Refining a nanobody against a Pseudomonas putative quinol monooxygenase

The starting design was a nanobody whose three binding loops, CDR1 to CDR3, lay across helices and a neighboring strand of a putative quinol monooxygenase from an unclassified Pseudomonas. All structures and binding effects here were computed, not measured.

Target sequence: MSNAVHLLATLHAHPGHGPTLEAALRQLVPASRAEAGCLQYELHQDRDTPERFYMLEIWRSAAALEHHRQTEHFLRFGREHGHLLANFKLTYHTPLA

Starting nanobody: QVQLVESGGGLVQAGDSLRLACAASGITDNIDVMGWFRQAPGKEREYIARIGLGTGITYYADSVKGRYTISRDNAKNTAYLQMNSLKPEDTANYYCAAASVFVRLRSPKDEAYWGQGTQVTVSS

The predicted pose of the binder on its target:
Amino acid sequence: MSNAVHLLATLHAHPGHGPTLEAALRQLVPASRAEAGCLQYELHQDRDTPERFYMLEIWRSAAALEHHRQTEHFLRFGREHGHLLANFKLTYHTPLA
Amino acid sequence: QVQLVESGGGLVQAGDSLRLACAASGITDNIDVMGWFRQAPGKEREYIARIGLGTGITYYADSVKGRYTISRDNAKNTAYLQMNSLKPEDTANYYCAAASVFVRLRSPKDEAYWGQGTQVTVSS
């Protein structure tokens, strides 16, 4: 039985702010991957909508994801770059195959 | 528009229990934290408890640890606060809050949506 948490974060920048959001998200990736509880942290850009990004995440546990959300690199992203987001959605999902 | 409606408050005697509920509507996709604060007469609003909606992980203020339990039912968009072993000093207006995943929600000054409150009065 897996305790892993699978999460898709969908992030959409305000018009014209895609490159700035991408740069901020690229900085977040290595810090997040360095966390002991991080099993996957991959940044993707939508093929047709350059301002839309996806973070494909797997965390060892709910506690590991909560720890991630208390890290300075995560909280700093929110403080310094949260204003770039026109839309932000968290989708918690179950792997079926 | 996010709207929070608290219920379950009332007048009880010391040692009793109460269960507060906070029903949320209009939840936006980025709301992932809910919590409870309280404000006693003449005091500032103080943090009580919070829960991550996606993670289920809970945090409590030291003043209520062991006596209060926060929980949530995501299908109903509702957070609950079970309050046991109530004391007269727990008398306060209790407020529900909801916030973005980027917010710790441990300070009354954090950016959050707030309910109008529900009064809890504990007599000796």

Numbering is sequential along each chain and follows no antibody scheme. CDR1 lay along the target's strand, CDR2 surrounded target Glu66, and CDR3 set Val101 and Phe102 against a hydrophobic patch around target Phe74 and Phe88. Every substitution was made in the nanobody, each trial starting from the best design so far.

Trial 1 paired p.Asp29Trp with p.Thr55Ser. Asp29 had rested on target Lys89, while Thr55 had touched target Leu65 and hydrogen-bonded to Glu66. For this variant, binding was expected to fall far below that of the start. Trp29 shifted to target Ala86, Asn87 and Phe88, and Ser55 lost the hydrogen bond, which may have loosened CDR2's hold.

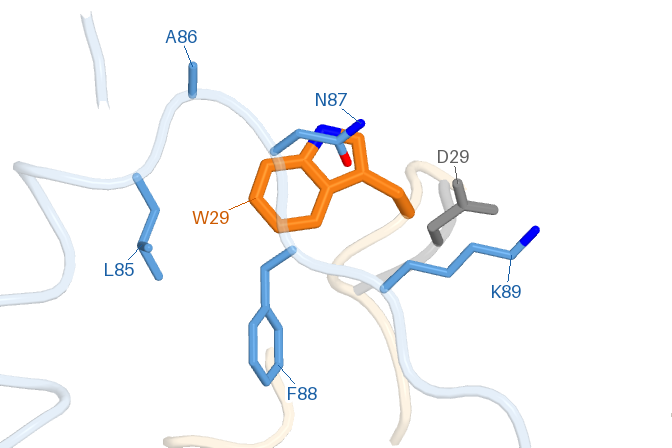
The p.Asp29Trp site, with the old side chain gray, the new one orange and target residues Leu85 to Lys89 blue. Here and below, any dashes link polar atoms that lie close in one sampled model; the discussion ignores those that don't recur across predictions.

Trial 2 combined p.Ile57Val and p.Arg104Leu. Ile57 had touched target Ala62, Ala63 and Glu66; Arg104 had hydrogen-bonded to target Gln70 and leaned on Leu75. Predicted binding came out stronger than for the start, and both substitutions were kept. Val57 still met target Ala62 and Glu66, Leu104 lay against target Gln70 and Leu75, and nanobody Tyr59 gained a hydrogen bond to Gln70. Leucine plausibly suited its nonpolar neighbor, though neither substitution was tested alone.

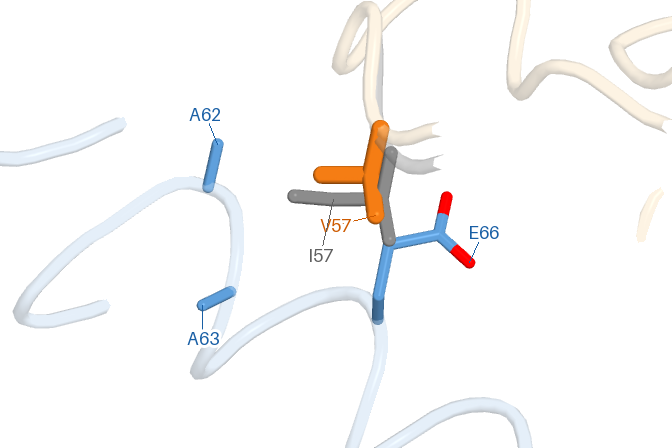
The p.Ile57Val site beside target Ala62, Ala63 and Glu66.

Trial 3 introduced p.Asp32Trp and p.Thr55Met. Asp32 had formed a salt bridge with target Arg69, touched Leu90 and hydrogen-bonded to Tyr92; Thr55 had bonded to target Glu66. The computed call was that binding was sharply down. Trp32 retained only target Leu90, and Met55 reached target Val5, Ala62 and Tyr92. Nonpolar contact apparently could not replace the lost polar interactions.

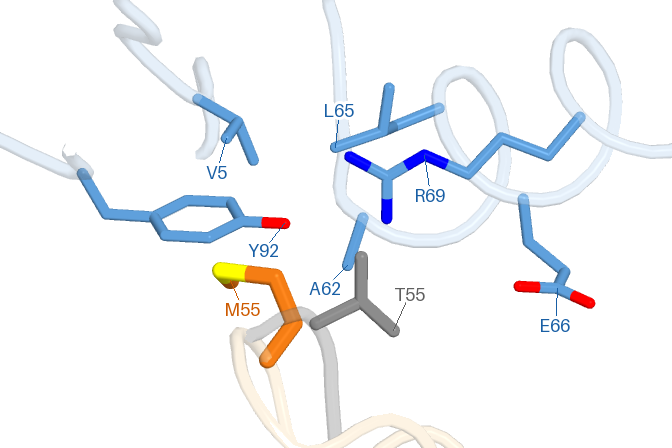
The p.Thr55Met site near target Val5, Ala62, Glu66 and Tyr92.

Trial 4 made p.Asp32Tyr, p.Gly54Asn and p.Thr55Ser. Asp32 and Thr55 had engaged target Arg69 and Glu66 respectively, while Gly54 had grazed target Tyr92. With these in place, binding was expected to drop steeply. Ser55 kept the hydrogen bond and Asn54 met target Tyr92, but the salt bridge vanished, as did nanobody Asn30's backbone bond to target Phe88, suggesting a dislodged CDR1.

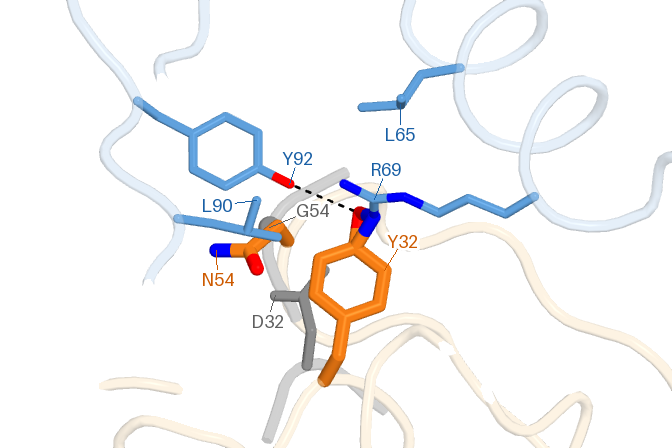
The p.Asp32Tyr and p.Gly54Asn sites with target Arg69, Leu90 and Tyr92.

Trial 5 tested p.Asn30Ser, p.Gly52Phe and p.Gly54Pro. Asn30 had bonded backbone to backbone with target Phe88, and the glycines had skimmed target Glu66 and Tyr92. Modelled binding came out much weaker. Phe52 met target Arg69 and Pro54 met target Tyr92, while Ser30 lost steady contact. Nanobody Asp32 gave up its polar links to those same target residues, perhaps crowded out by the new rings.

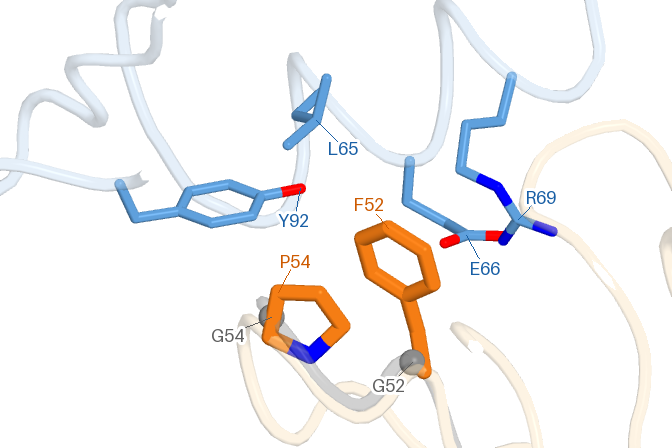
The p.Gly52Phe and p.Gly54Pro sites with target Glu66, Arg69 and Tyr92.

Trial 6 brought p.Ile31Thr, p.Asp32Asn and p.Gly52Ser. Ile31 had lacked a steady partner, Asp32 had held target Arg69, Leu90 and Tyr92, and Gly52 had brushed target Glu66. The prediction was that binding was up, and all three were carried forward. Ser52 hydrogen-bonded to target Glu66, Thr31 stayed out of contact, and Asn32 only grazed target Phe88 and Leu90. The salt bridge was thus dispensable here, possibly offset by the new hydroxyl's bond, although the effects were not separated.

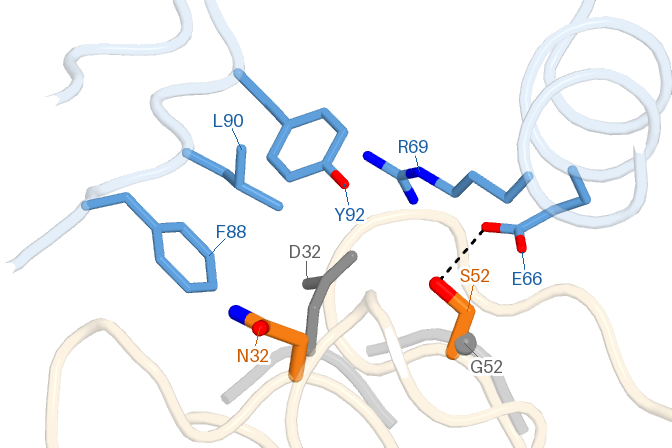
The p.Asp32Asn and p.Gly52Ser sites with target Glu66, Arg69 and Leu90.

Trial 7 paired p.Asn30Trp with p.Ser52Gln. Asn30 had hydrogen-bonded to the backbone of target Phe88, and Ser52 to target Glu66. Once both were changed, binding was expected to decrease relative to the best design so far. Trp30 lay on target Leu85, Asn87 and Phe88, and Gln52 on target Glu66. Neither kept its hydrogen bond, a likely cost.

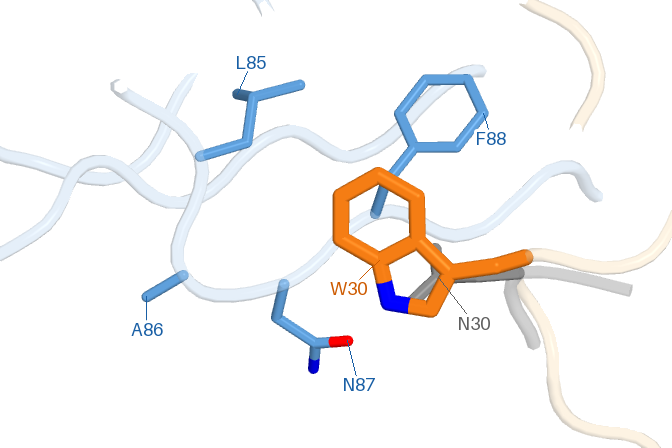
The p.Asn30Trp site beside target Leu85 to Phe88.

Trial 8 combined p.Asn32Arg and p.Tyr59His. Asn32 had lightly touched target Phe88 and Leu90; Tyr59 had bonded to target Gln70. Predicted binding came out weaker. Neither new residue made steady contact, and nanobody Asn30 slid from target Phe88 toward Leu90. Histidine was probably too short to reach tyrosine's partner.

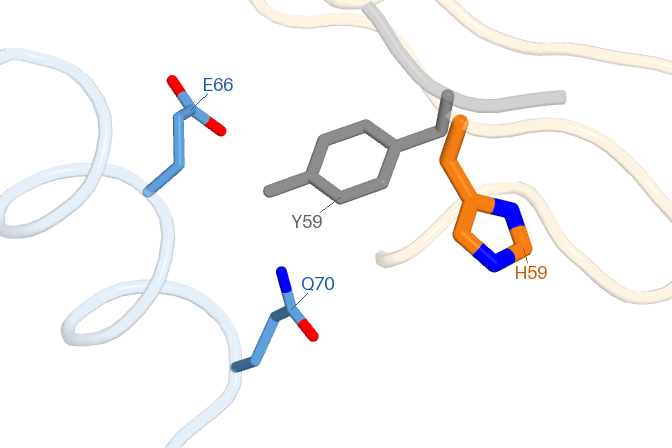
The p.Tyr59His site with target Glu66 and Gln70.

Trial 9 introduced p.Ser52His and p.Phe102Tyr. Ser52 had bonded to target Glu66, and Phe102 had nestled among target Phe74, Phe77, Gly78, Leu85 and Phe88. The computed verdict put binding far down. His52 preserved the hydrogen bond, Tyr102 exchanged target Gly78 for Leu11, and nanobody Val101 left target Phe74. A hydroxyl may have been costly to bury in such oily surroundings.

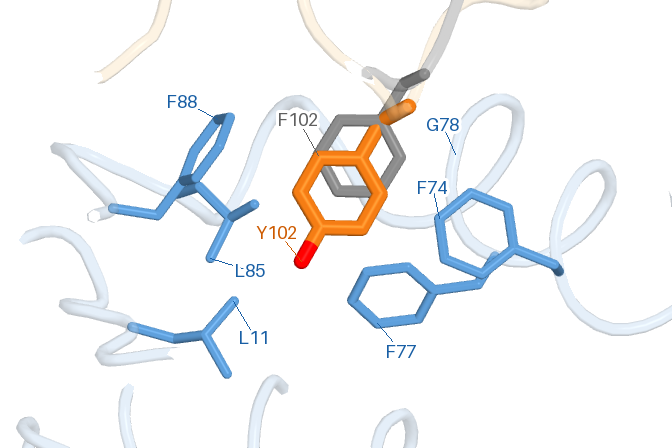
The p.Phe102Tyr site among target Leu11, Phe74, Phe77 and Phe88.

Trial 10 made p.Asn30Asp, p.Asn32Leu and p.Ser100Asn. All three old residues had bordered target Phe88, with only Asn30 bonding to it. For this variant, binding was expected to decrease greatly. Leu32 met target Leu90, but Asp30 scarcely reached target Phe88 and Asn100 had no steady partner. Aspartate lacks asparagine's donor amide, which might explain the lost bond.

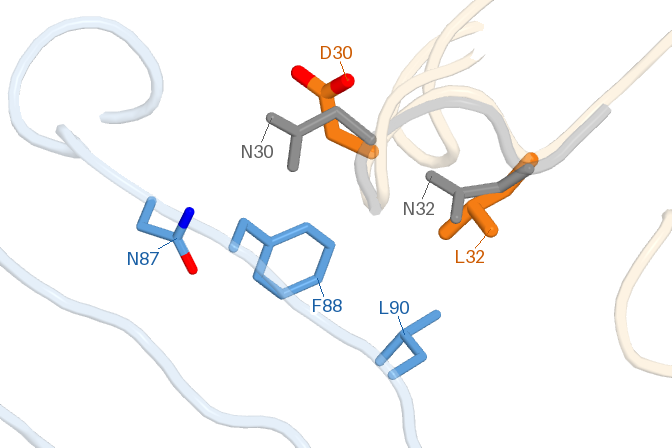
The p.Asn30Asp and p.Asn32Leu sites with target Asn87, Phe88 and Leu90.

Trial 11 tested p.Ser52Asp, p.Tyr59Leu and p.Phe102Ile, replacing partners of the target's Glu66, Gln70 and hydrophobic patch, respectively. Modelled binding came out far weaker. Asp52 formed a salt bridge with target Arg69 but put negative charge beside target Glu66, which lost nanobody Thr55 and paired with nanobody Arg50. Leu59 made only glancing contact, and Ile102 retained just target Gly78 and Phe88. Repulsion and poorer packing could both have contributed.

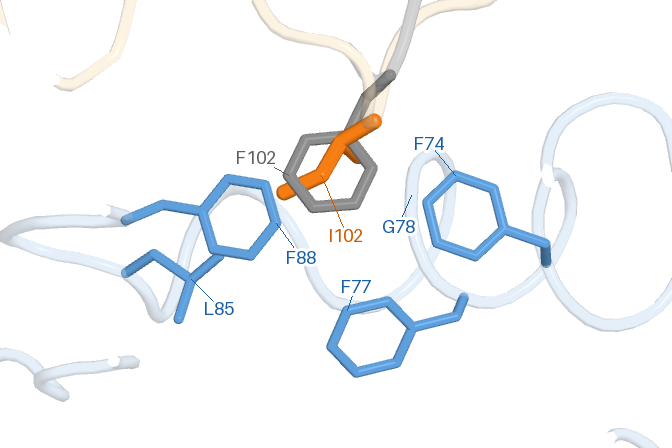
The p.Phe102Ile site among target Phe74, Phe77, Gly78 and Phe88.

Trial 12 brought p.Asp29Leu and p.Gly54Leu. Asp29 had rested on target Lys89, and Gly54 had skimmed target Tyr92. The call was that predicted binding was sharply down. The leucines settled against those same partners, but nanobody Thr55 lost target Tyr92 and nanobody Asn30 lost its hydrogen bond. Added bulk may have displaced useful neighbors.

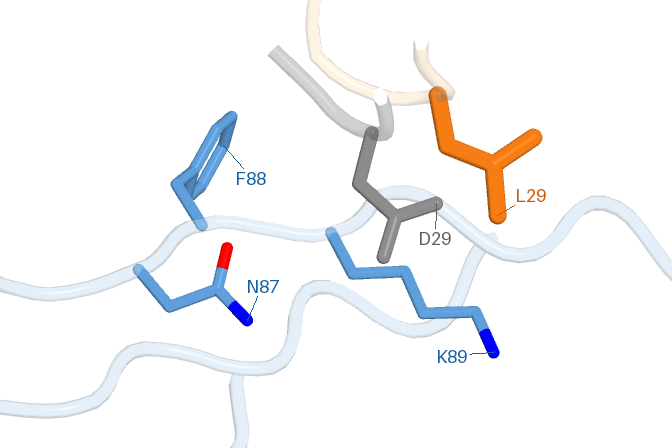
The p.Asp29Leu site beside target Asn87, Phe88 and Lys89.

Trial 13 paired p.Gly54Met with p.Val101Ile. Gly54 had bordered target Tyr92, while Val101 had fitted among target Arg69, Phe74, Phe88 and Leu90. With both changed, binding was expected to fall steeply. Met54 took over target Tyr92 from nanobody Thr55, and Ile101 lost target Leu90, suggesting little spare room at one or both sites.

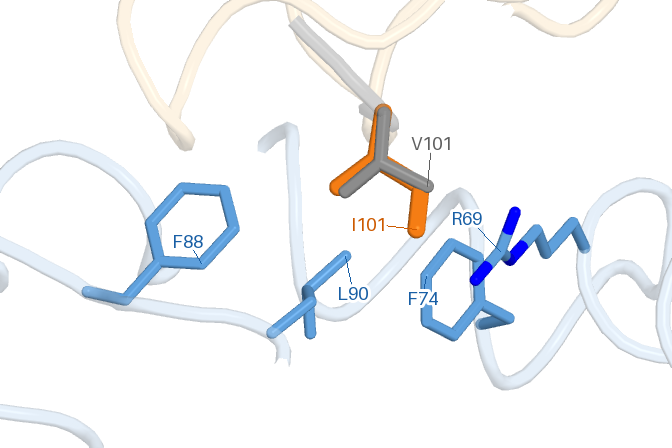
The p.Val101Ile site among target Arg69, Phe74, Phe88 and Leu90.

Trial 14 combined p.Asn32Asp, p.Tyr59Asp and p.Leu104Arg. The old residues had, respectively, grazed the target's strand, bonded to its Gln70 and touched its Leu75. Computed binding came out much weaker. Asp32 regained the bridge to target Arg69 but sat near target Glu66, Asp59 made no steady contact, and Arg104 lay on target Gln70 and Leu75. Repulsion between the acids and the missing tyrosine bond were plausible causes.

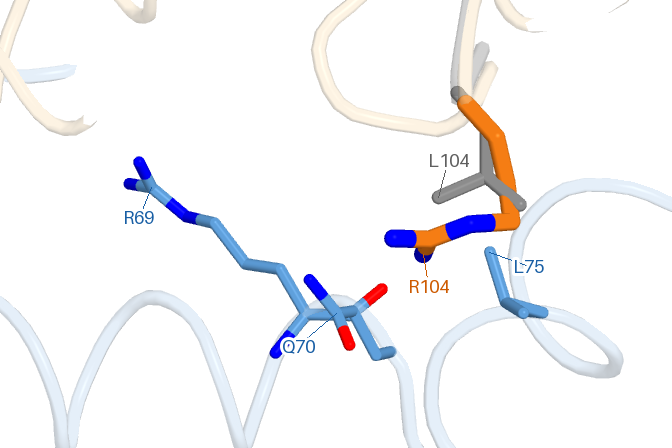
The p.Leu104Arg site with target Arg69, Gln70 and Leu75.

Trial 15 introduced p.Asn32Ser and p.Val101Ile. Asn32 had brushed target Phe88 and Leu90, which Val101 had contacted along with target Arg69 and Phe74. The prediction put binding far down. Ile101 kept all of valine's partners and Ser32 still grazed target Leu90. Nanobody Thr55 lost target Tyr92, but the contacts hardly explained so large a drop.

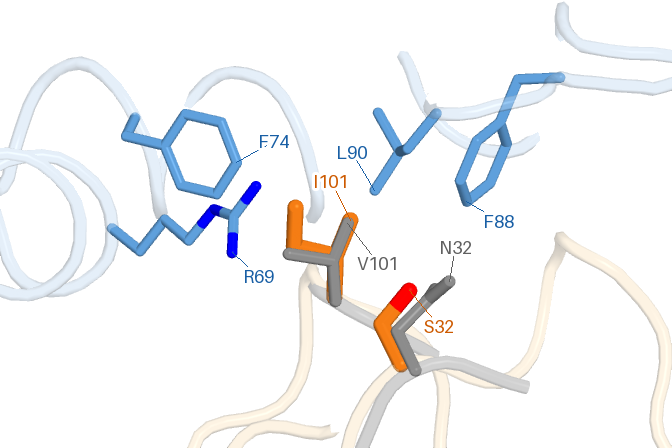
The p.Val101Ile and p.Asn32Ser sites with target Arg69, Phe74, Phe88 and Leu90.

Trial 16 made p.Ser52Tyr, p.Tyr59Thr and p.Phe102Gln, where the old residues had held the target's Glu66, Gln70 and hydrophobic patch. For this variant, binding was expected to decrease greatly. The nanobody could not be placed reliably, so its contacts were unknown. Disturbing three anchors together may have left too little to orient it.

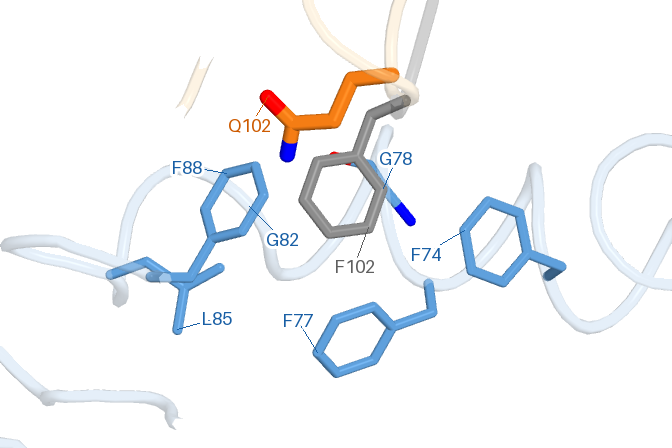
The p.Phe102Gln variant laid onto the earlier design's pose, near target Phe74, Phe77 and Phe88.

Trial 17 tested p.Asp29Trp and p.Gly54Phe. Asp29 had leaned on target Lys89, and Gly54 had just reached target Tyr92. Predicted binding came out far weaker. Trp29 made only faint contact, while Phe54 met target Val5 and Tyr92. Nanobody Asn30, Thr55 and Val57 each lost an interaction, again suggesting crowding.

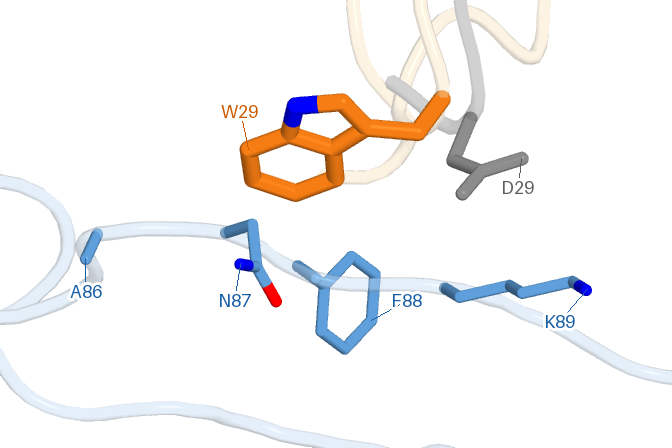
The p.Asp29Trp site beside target Ala86 to Lys89.

Trial 18 brought p.Thr55Phe and p.Tyr59Glu. Thr55 had bonded to target Glu66 and touched Ala62 and Tyr92; Tyr59 had bonded to target Gln70. The computed call was that binding was steeply down. Phe55 met target Val5, Ala62 and Tyr92, and Glu59 found no steady partner. The lost hydrogen bonds probably outweighed a new salt bridge between nanobody Asp29 and target Lys89.

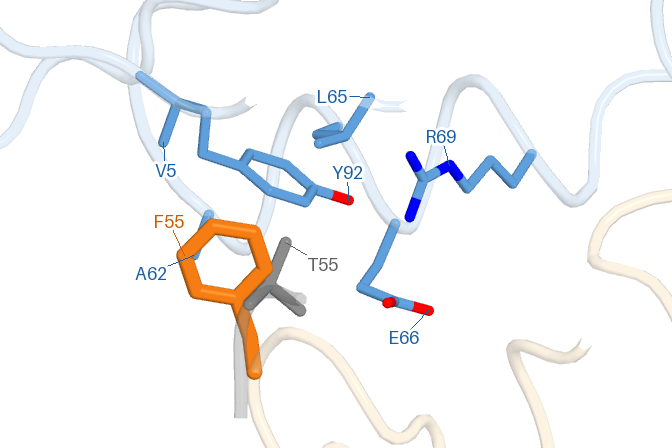
The p.Thr55Phe site near target Val5, Ala62, Glu66 and Tyr92.

The best design overall came from trial 6 and carried p.Ile31Thr, p.Asp32Asn, p.Gly52Ser, p.Ile57Val and p.Arg104Leu. It was predicted to bind far better than the start, with a confidently modelled interface.

Final nanobody: QVQLVESGGGLVQAGDSLRLACAASGITDNTNVMGWFRQAPGKEREYIARISLGTGVTYYADSVKGRYTISRDNAKNTAYLQMNSLKPEDTANYYCAAASVFVLLRSPKDEAYWGQGTQVTVSS

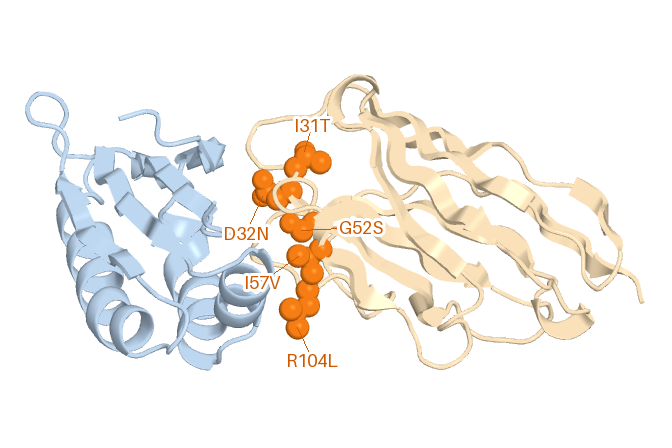
The final complex, with the target pale blue, the nanobody pale orange and side chains that differ from the start as orange spheres.

Against this target, the predictions favored a closely fitted hydrophobic CDR3: Val101 and Phe102 on the patch around target Phe74 and Phe88, and Leu104 on target Leu75. Beside it they favored neutral hydrogen-bonding residues, with small Ser52 and Thr55 at target Glu66, long Tyr59 at target Gln70, and Asn30 at the backbone of target Phe88. Compact Val57 against target Ala62 and Asp29 against target Lys89 completed the interface.

The disfavored variants put side chains on nanobody Gly54, added bulk at positions 29, 32, 52, 55 or 101, shortened Tyr59, altered Phe102's ring or brought acids close to target Glu66. Because substitutions always came in groups, each warning remains an inference, but larger side chains that found new contacts repeatedly did so at the expense of existing ones.